Student: The target is a putative bacterial toxin of the PIN family, from a toxin-antitoxin system, or possibly one domain of it.

Target: MKVVIDTNVIISAALGSQTCSEVILIAIKNAQIIEPNIVSVELSRFCEKLERKQQSDDKIKKIKNFFAVFLSFCVLKNPKKILNLSTDKPDNLFLSLSLEENAVYVTGDKNALAFAKENKIKATSPVDFMKKNN

Starting minibinder: QRLSKPERQAEVYRVAARRRGREVSESEAERLFEGASEDEKVYVFFDVLADLMGPERAQRTLSRADRAARRSQ

Co-folded model of the target and the binder:
């Protein structure tokens, strides 16, 4: 099974979401995780935001470690063709990669799920992912 | 900025070595990453998860993921 995981699912797991953490662990064990290169940039930007807001240094280090370990399981590649499926350009990279790889796009964004359905891109929410793999 | 490859490798291997009762330098950690099995990487991820959310929540998460993985077979 191939999956593409939305940056917000990865961030939610790092912030303590049990459902999103379970999704990531199942994907690590059972799937090939494929991510566009921008995922690394988005995760770093989130860490920079936490630094600017003067969050605990210990907490930021733990979150950075979580992201680093997650990325070590990923195949990082960009889609060869970027589709104009959404007005949000980062979503287009994730959706285009999911289509190209015939992967399941895992996202809690209801707009992204609707776009995927309309364009025959496999997609699921973290909750529905857990129901199918429970 | 992107999370660098050395940052990812060093963290994976410091945690993996700790599970084997060793402390390793950052450069040794990077070398060991290339040889790490998928099982070793999963243990590293679990340790990082436990460090982040606490061991009890991490263990529940791992147990549910293990059950889900077995059902998919």
């Amino acid at each position: 099974m191939k999956v593409v995981i939305d940056t917000n699912v990865i961030i939610s797991a790092a912030l303590g979401s049990q459902t999103c953490s379970e999704v990531i662990l199942i994907a690590i064990k059972n799937a090939q995780i494929i991510e566009p290169n921008i995922v690394s940039v988005e995760l770093s930007r989130f860490c920079e935001k936490l630094e600017r807001k003067q969050q605990s240094d210990d907490k930021i280090k733990k979150i950075k470690n979580f992201f680093a370990v997650f990325l070590s399981f990923c195949v990082l590649k960009n889609p060869k063709k970027i589709l104009n499926l959404s007005t949000d350009k980062p979503d287009n990279l994730f959706l285009s990669l999911s289509l190209e790889e015939n992967a399941v796009y895992v996202t809690g964004d209801k707009n992204a799920l609707a776009f995927a359905k309309e364009n025959k891109i496999k997609a699921t929410s973290p909750v529905d992912f857990m129901k199918k793999n429970n | 900025q992107r999370l660098s490859k050395p940052e990812r490798q060093a963290e994976v291997y410091r945690v993996a070595a700790r599970r084997r009762g060793r402390e390793v330098s950052e450069s040794e950690a990077e070398r060991l990453f290339e040889g790490a099995s998928e099982d070793e990487k999963v243990y590293v991820f679990f340790d990082v998860l436990a460090d982040l959310m606490g061991p009890e929540r991490a263990q529940r998460t791992l147990s549910r993921a293990d059950r889900a993985a077995r059902r998919s077979q």

How does the binder sit?

Tutor: Its 73 residues form four helices, but it has no reliable placement on the target, so no starting contacts can be assigned. Every structure and binding outcome here is computed rather than measured.

Student: Each mutation is on the binder, and each variant builds on the best design so far. Does T61K/A68Y, in helix 4, improve complementarity with the target?

Tutor: No, predicted binding worsens. Both side chains grow, but the binder still has no dependable position to explain why.

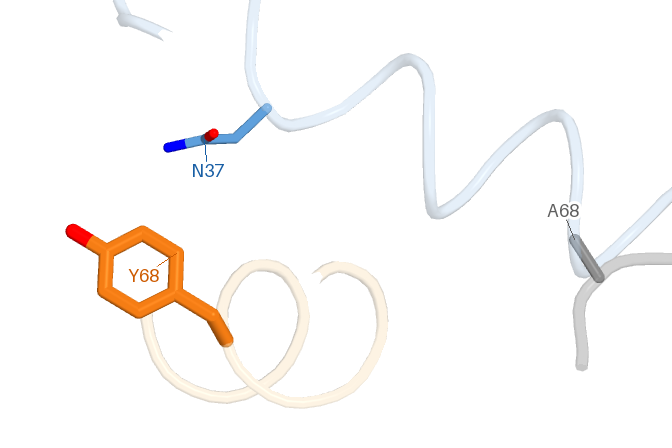
A68Y near target N37, with the old binder overlaid on the new pose, the old side chain gray, the new orange and target residues blue. In every panel, a dashed line is a polar contact in that particular model; only those that persist from model to model count as bonds in the text.

Student: R8L/V42P/A69V alters helices 1, 3 and 4. Is it a stronger binder?

Tutor: No, it's predicted to be weaker, and remains unplaced. Proline may disrupt helix 3, though its effect isn't isolated.

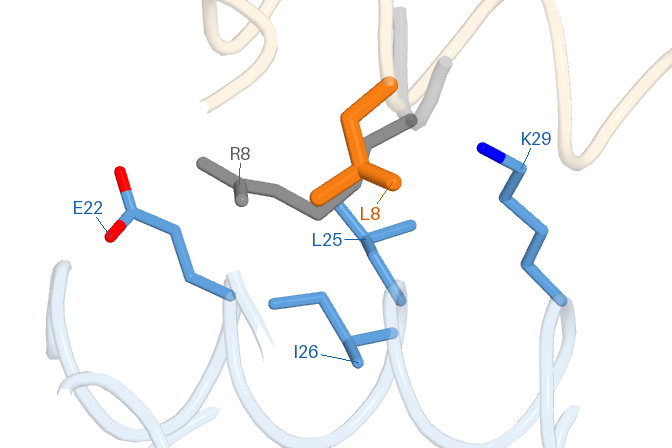
R8L with target E22, L25, I26 and K29, the old binder overlaid on the new pose.

Student: With V12M/L49A, in helices 1 and 3, does the binder become less sticky?

Tutor: Yes, less sticky in the prediction. One nonpolar side chain lengthens and another shrinks, with no trustworthy contacts to interpret.

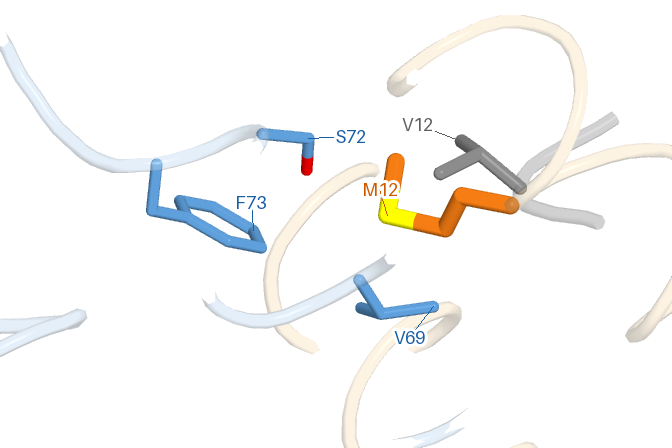
V12M beside target V69, S72 and F73.

Student: Is L52K/D66V, in helices 3 and 4, better, worse or the same as the starting design?

Tutor: Worse, as modelled. A charge is added at one site and removed at another, and the placement stays uncertain.

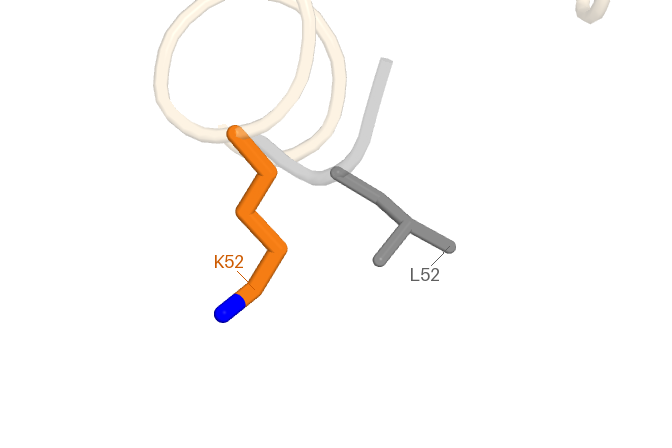
L52K, the old binder overlaid on the new pose, with no target residue close enough to draw.

Student: Estimate whether F45W, in helix 3, improves, impairs or maintains binding.

Tutor: It likely impairs predicted binding. The larger ring doesn't settle the binder, so I can't identify a specific clash.

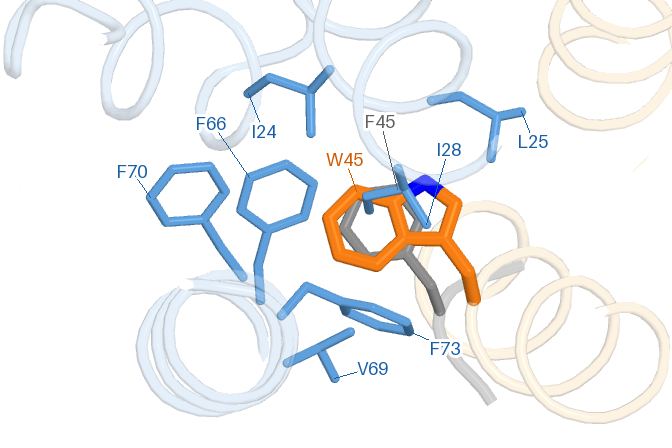
F45W among target I24, L25, I28, F66, V69 and F73.

Student: Q1Y/F45L/A68Q changes the first residue and helices 3 and 4. Does the fit improve?

Tutor: No, computed binding worsens. With three mutations and no clear docking, this says little about leucine itself.

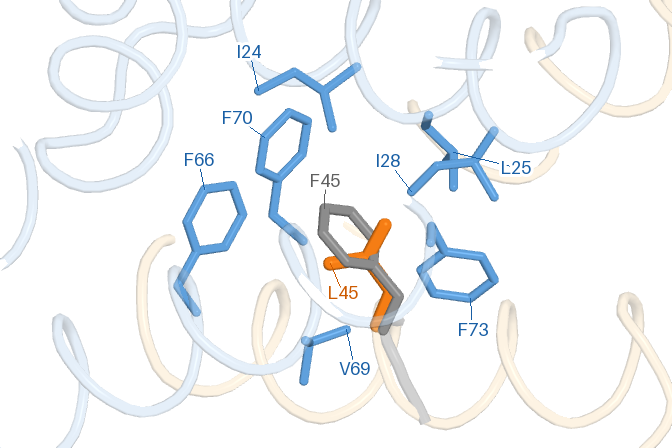
F45L among target I24, L25, I28, F66, V69 and F73.

Student: Is L49N/L62E, in helices 3 and 4, a stronger binder?

Tutor: No, it's expected to be weaker, and is still unplaced. Replacing two leucines with polar residues may cost hydrophobic packing.

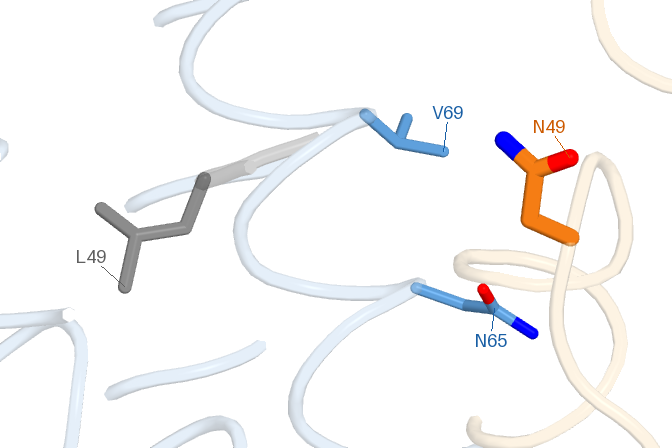
L49N near target N65 and V69, the old binder overlaid on the new pose.

Student: Does F45Y/V48I/L49I, all in helix 3, make it less sticky?

Tutor: Yes, by prediction. These are conservative swaps, and with the position unresolved, the cause is unclear.

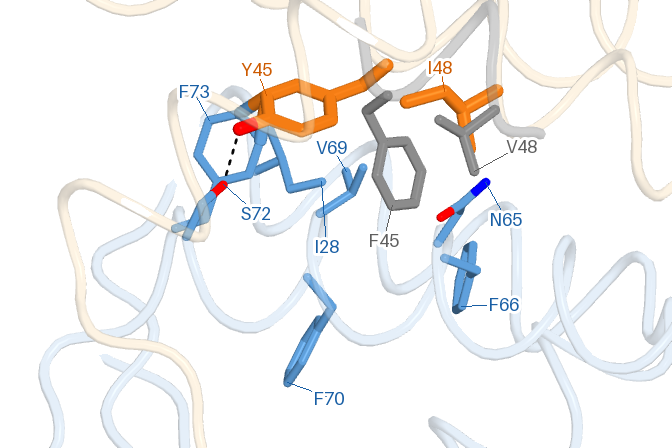
F45Y/V48I with target I28, N65, F66, V69 and F73.

Student: Is K5R/E38I/D66N, in helices 1, 3 and 4, better, worse or the same?

Tutor: Better in the prediction, and the binder now has a credible placement, so all three carry forward. Its N66 hydrogen-bonds to target K29, R5 grazes target S72 and C74, and I38 brushes target I28. The new hydrogen bond may help, but no mutation can take the credit alone.

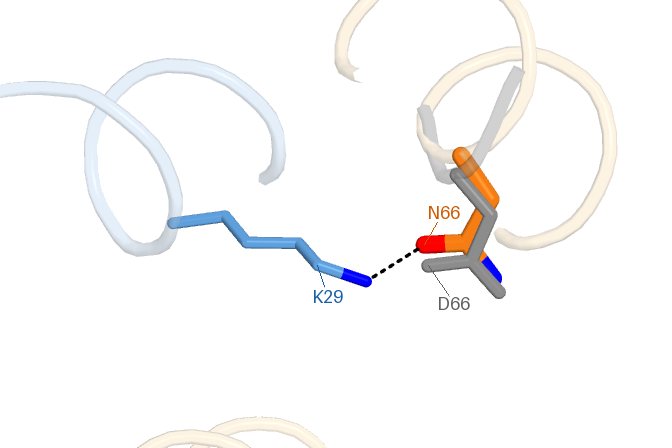
D66N beside target K29.

Student: Binder F45 now rests against target I24, L25, I28, F66, V69 and F73. What would you estimate for F45K?

Tutor: It likely impairs binding, with a large predicted drop and loss of the defined placement. That patch is entirely hydrophobic, so burying a charge there is probably costly.

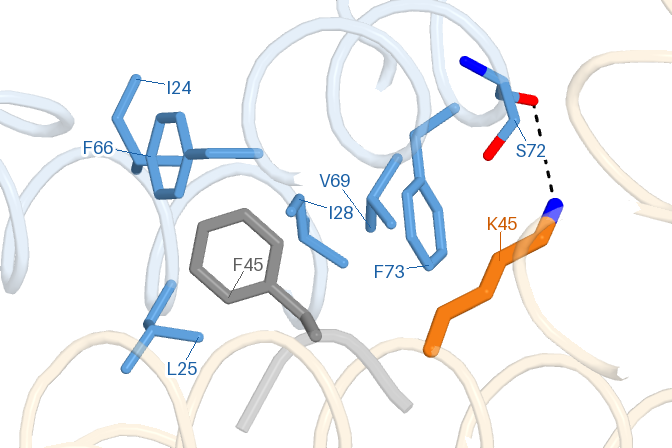
F45K among target I24, L25, I28, F66, V69 and F73.

Student: Next is R8M/V48I/A68L. Binder R8 hydrogen-bonds to the backbone of target L71 and lies against L71, S72 and L76. Binder V48 meets target N65, F66 and V69, and binder A68 meets target I26 and N133. Does complementarity improve?

Tutor: No, predicted binding worsens and the placement becomes unreliable. Methionine cannot supply arginine's hydrogen bond, and the other two add bulk at existing contacts. Any of these could contribute.

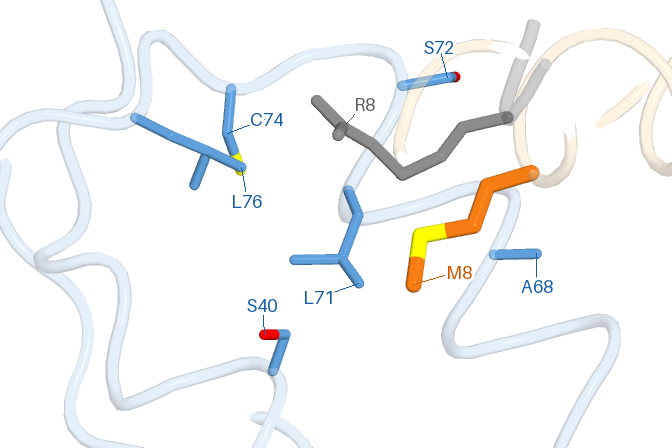
R8M near target L71, S72, C74 and L76.

Student: Binder A65 touches target L25, and the backbone of binder A69 hydrogen-bonds to target N30. Is A65R/A69Y stronger?

Tutor: No, weaker as modelled, with no secure docking. Helix 4 may lie too close to the target for such large side chains.

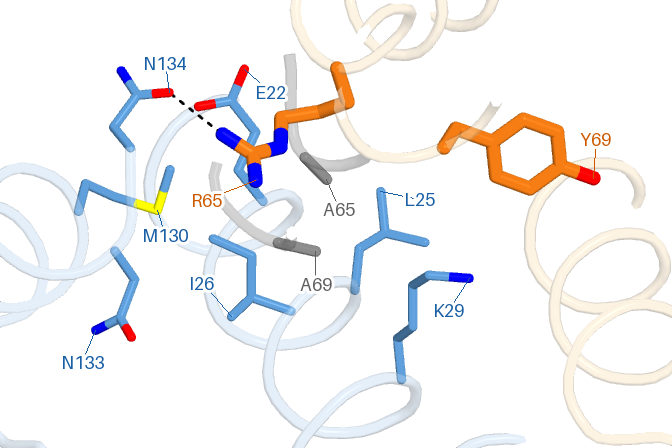
A65R/A69Y near target E22, L25, I26, K29 and N133.

Student: A65L/A68L replaces the alanines touching target L25, I26 and N133. Does it become less sticky?

Tutor: Yes, far less in the prediction, and it loses its position. Even hydrophobic bulk fares poorly, which again suggests tight space, though either leucine could be responsible.

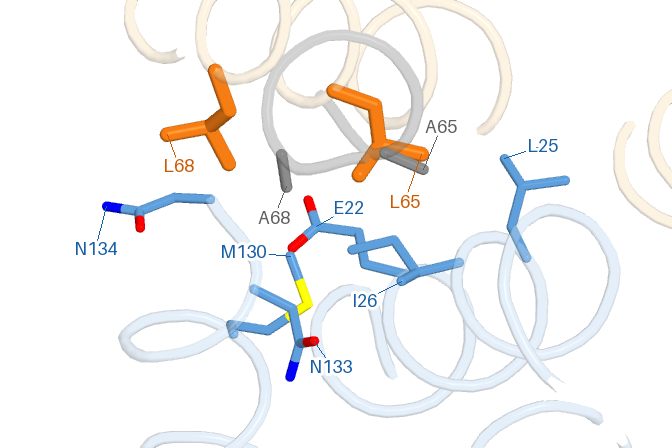
A65L/A68L near target L25, I26, M130 and N133.

Student: Binder K41, in helix 3, lies against target F73. Is K41V better, worse or the same?

Tutor: Worse, by prediction, and no firm placement remains. Lysine's long carbon chain can cover an aromatic ring that valine may be too short to reach.

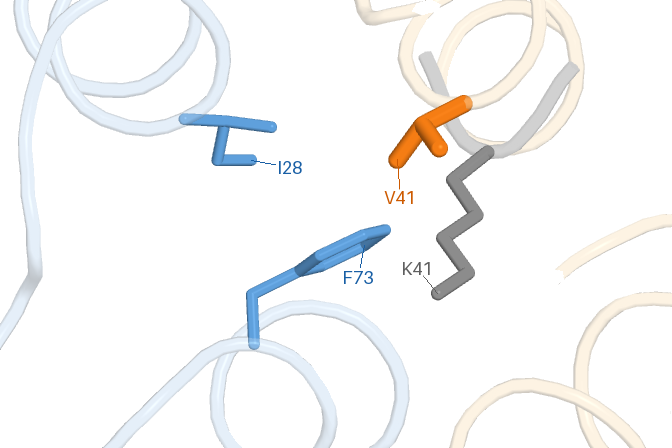
K41V near target I28 and F73.

Student: In helix 3, binder I38 just brushes target I28, and V44 has no consistent contact. Your estimate for I38L/V44I?

Tutor: It likely improves predicted binding, and both mutations are kept. Binder L38 nestles against target K29, and I44 just reaches target V69. Both plausibly extend the nonpolar contact, but their shares can't be separated.

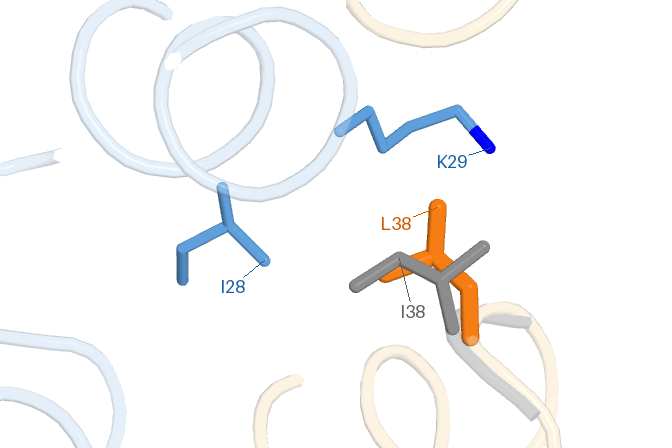
I38L beside target I28 and K29.

Student: I44V/L52Q changes that light contact with target V69, along with a leucine seated against target A14, K62, I63 and F66. Does the fit improve?

Tutor: No, computed binding worsens. Binder V44 has no lasting contact, and Q52 only skims target A14 and I63. A polar amide probably suits this mostly greasy spot poorly, though the reversion at 44 may also matter.

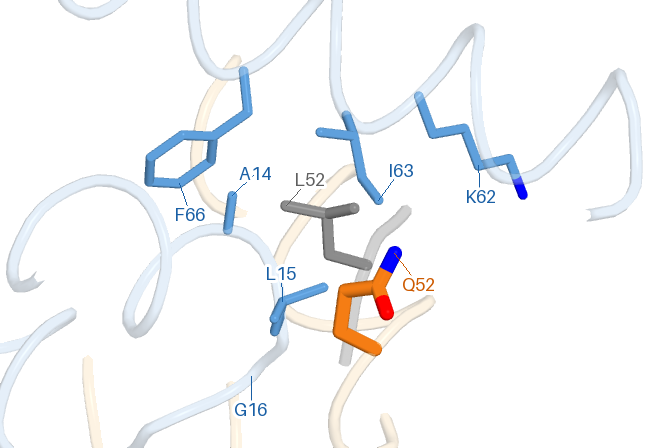
L52Q near target A14, K62, I63 and F66.

Student: Is L52I, replacing that same leucine, a stronger binder?

Tutor: Yes, stronger in the prediction, so it stays. Isoleucine touches the same four target residues. Elsewhere, binder T61 gains contact with target Q18, while hydrogen bonds from binder N66 to target K29 and binder R71 to the backbone of target N134 disappear. The binder may sit a little differently, but these contacts don't clearly explain the gain.

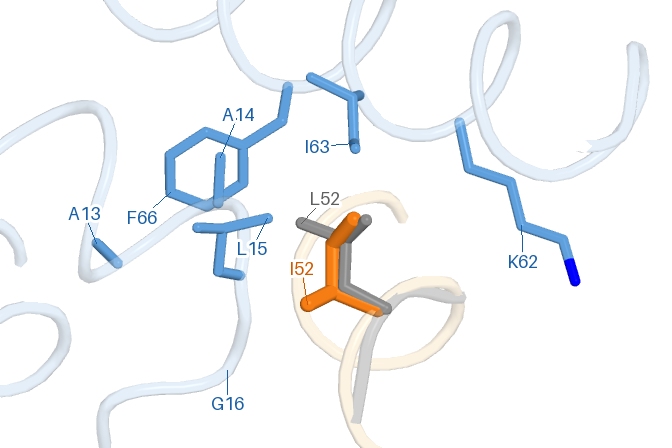
L52I near target A14, K62, I63 and F66.

Student: Binder V15, in helix 1, makes no regular contact with the target. Does V15M make it less sticky?

Tutor: No, it's predicted to be far stickier, and M15 is retained. It now lies against target N65. The longer, flexible side chain probably spans a gap that valine cannot.

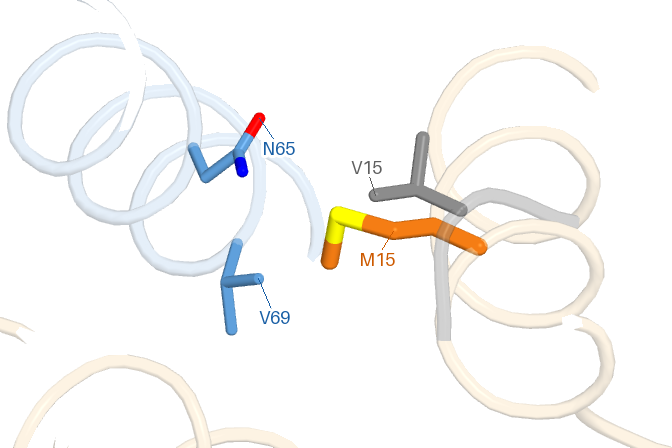
V15M near target N65 and V69.

Student: Binder E11, in helix 1, has no stable target contact, while F45 currently touches target I24, L25, I28, F66 and V69. Is E11R/F45V better, worse or the same as the best design so far?

Tutor: Better, as modelled, and both are kept. Binder R11 makes no stable contact either. V45 keeps target L25, I28 and V69, gives up I24 and F66, and adds F73. Binder R5 gains a hydrogen bond to the backbone of target F73, while binder R8 gains contact with target S72 and binder F33 with target F73. Binder I52 loses target K62 and I63.

A smaller side chain may let the binder reseat, but the charge reversal could also contribute. The earlier variant containing F45L is predicted to be weaker, in a different background, so shrinking this residue is no general rule.

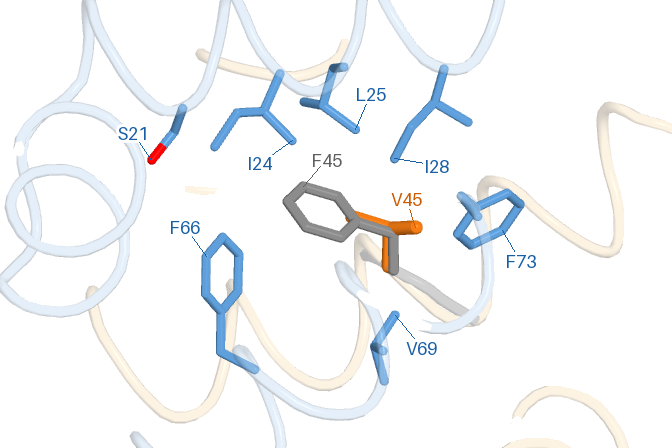
F45V among target I24, L25, I28, F66, V69 and F73.

Student: Which design is best overall?

Tutor: That one, carrying K5R/E11R/V15M/E38L/V44I/F45V/L52I/D66N. Its predicted binding is far better than the start's, and its modelled interface is confident.

Final sequence: QRLSRPERQARVYRMAARRRGREVSESEAERLFEGASLDEKVYIVFDVLADIMGPERAQRTLSRANRAARRSQ

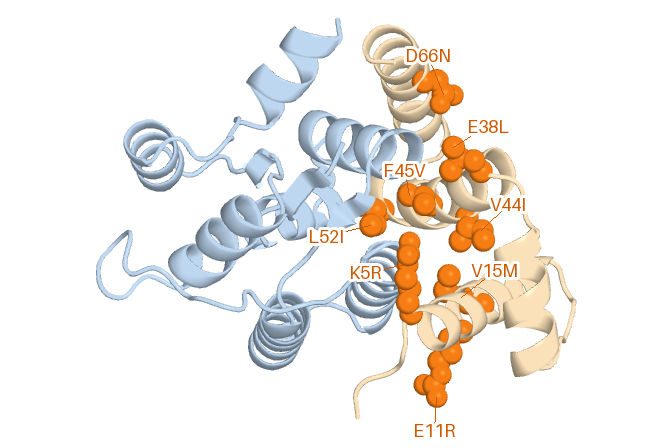
The whole final complex, target pale blue and binder pale orange, with side chains that differ from the start as orange spheres.

Student: What does this target want from a binder?

Tutor: The predictions favor a hydrophobic face on helix 3. Binder I44, V45, V48, L49 and I52 together cover target A14, L25, I28, F66, V69 and F73. Long side chains suit the edges, with binder M15 reaching target N65 and binder K41 lying on target F73. The best-supported individual gains are methionine at 15 and isoleucine at 52.

Polar contacts surround that core. Binder R5, R8 and Q9 hydrogen-bond to the target backbone from L71 to C74. Binder D39 forms a salt bridge with target K29, and binder R64 with target E22. The end of helix 4 hydrogen-bonds to target N30 and N133.

The predictions also favor keeping alanine at binder 65, 68 and 69, and disfavor polar replacements at 49 and 52, though that evidence comes from combined mutations. The clearest things to avoid, on the computed evidence, are a positive charge at binder 45 and shortening binder K41 to valine.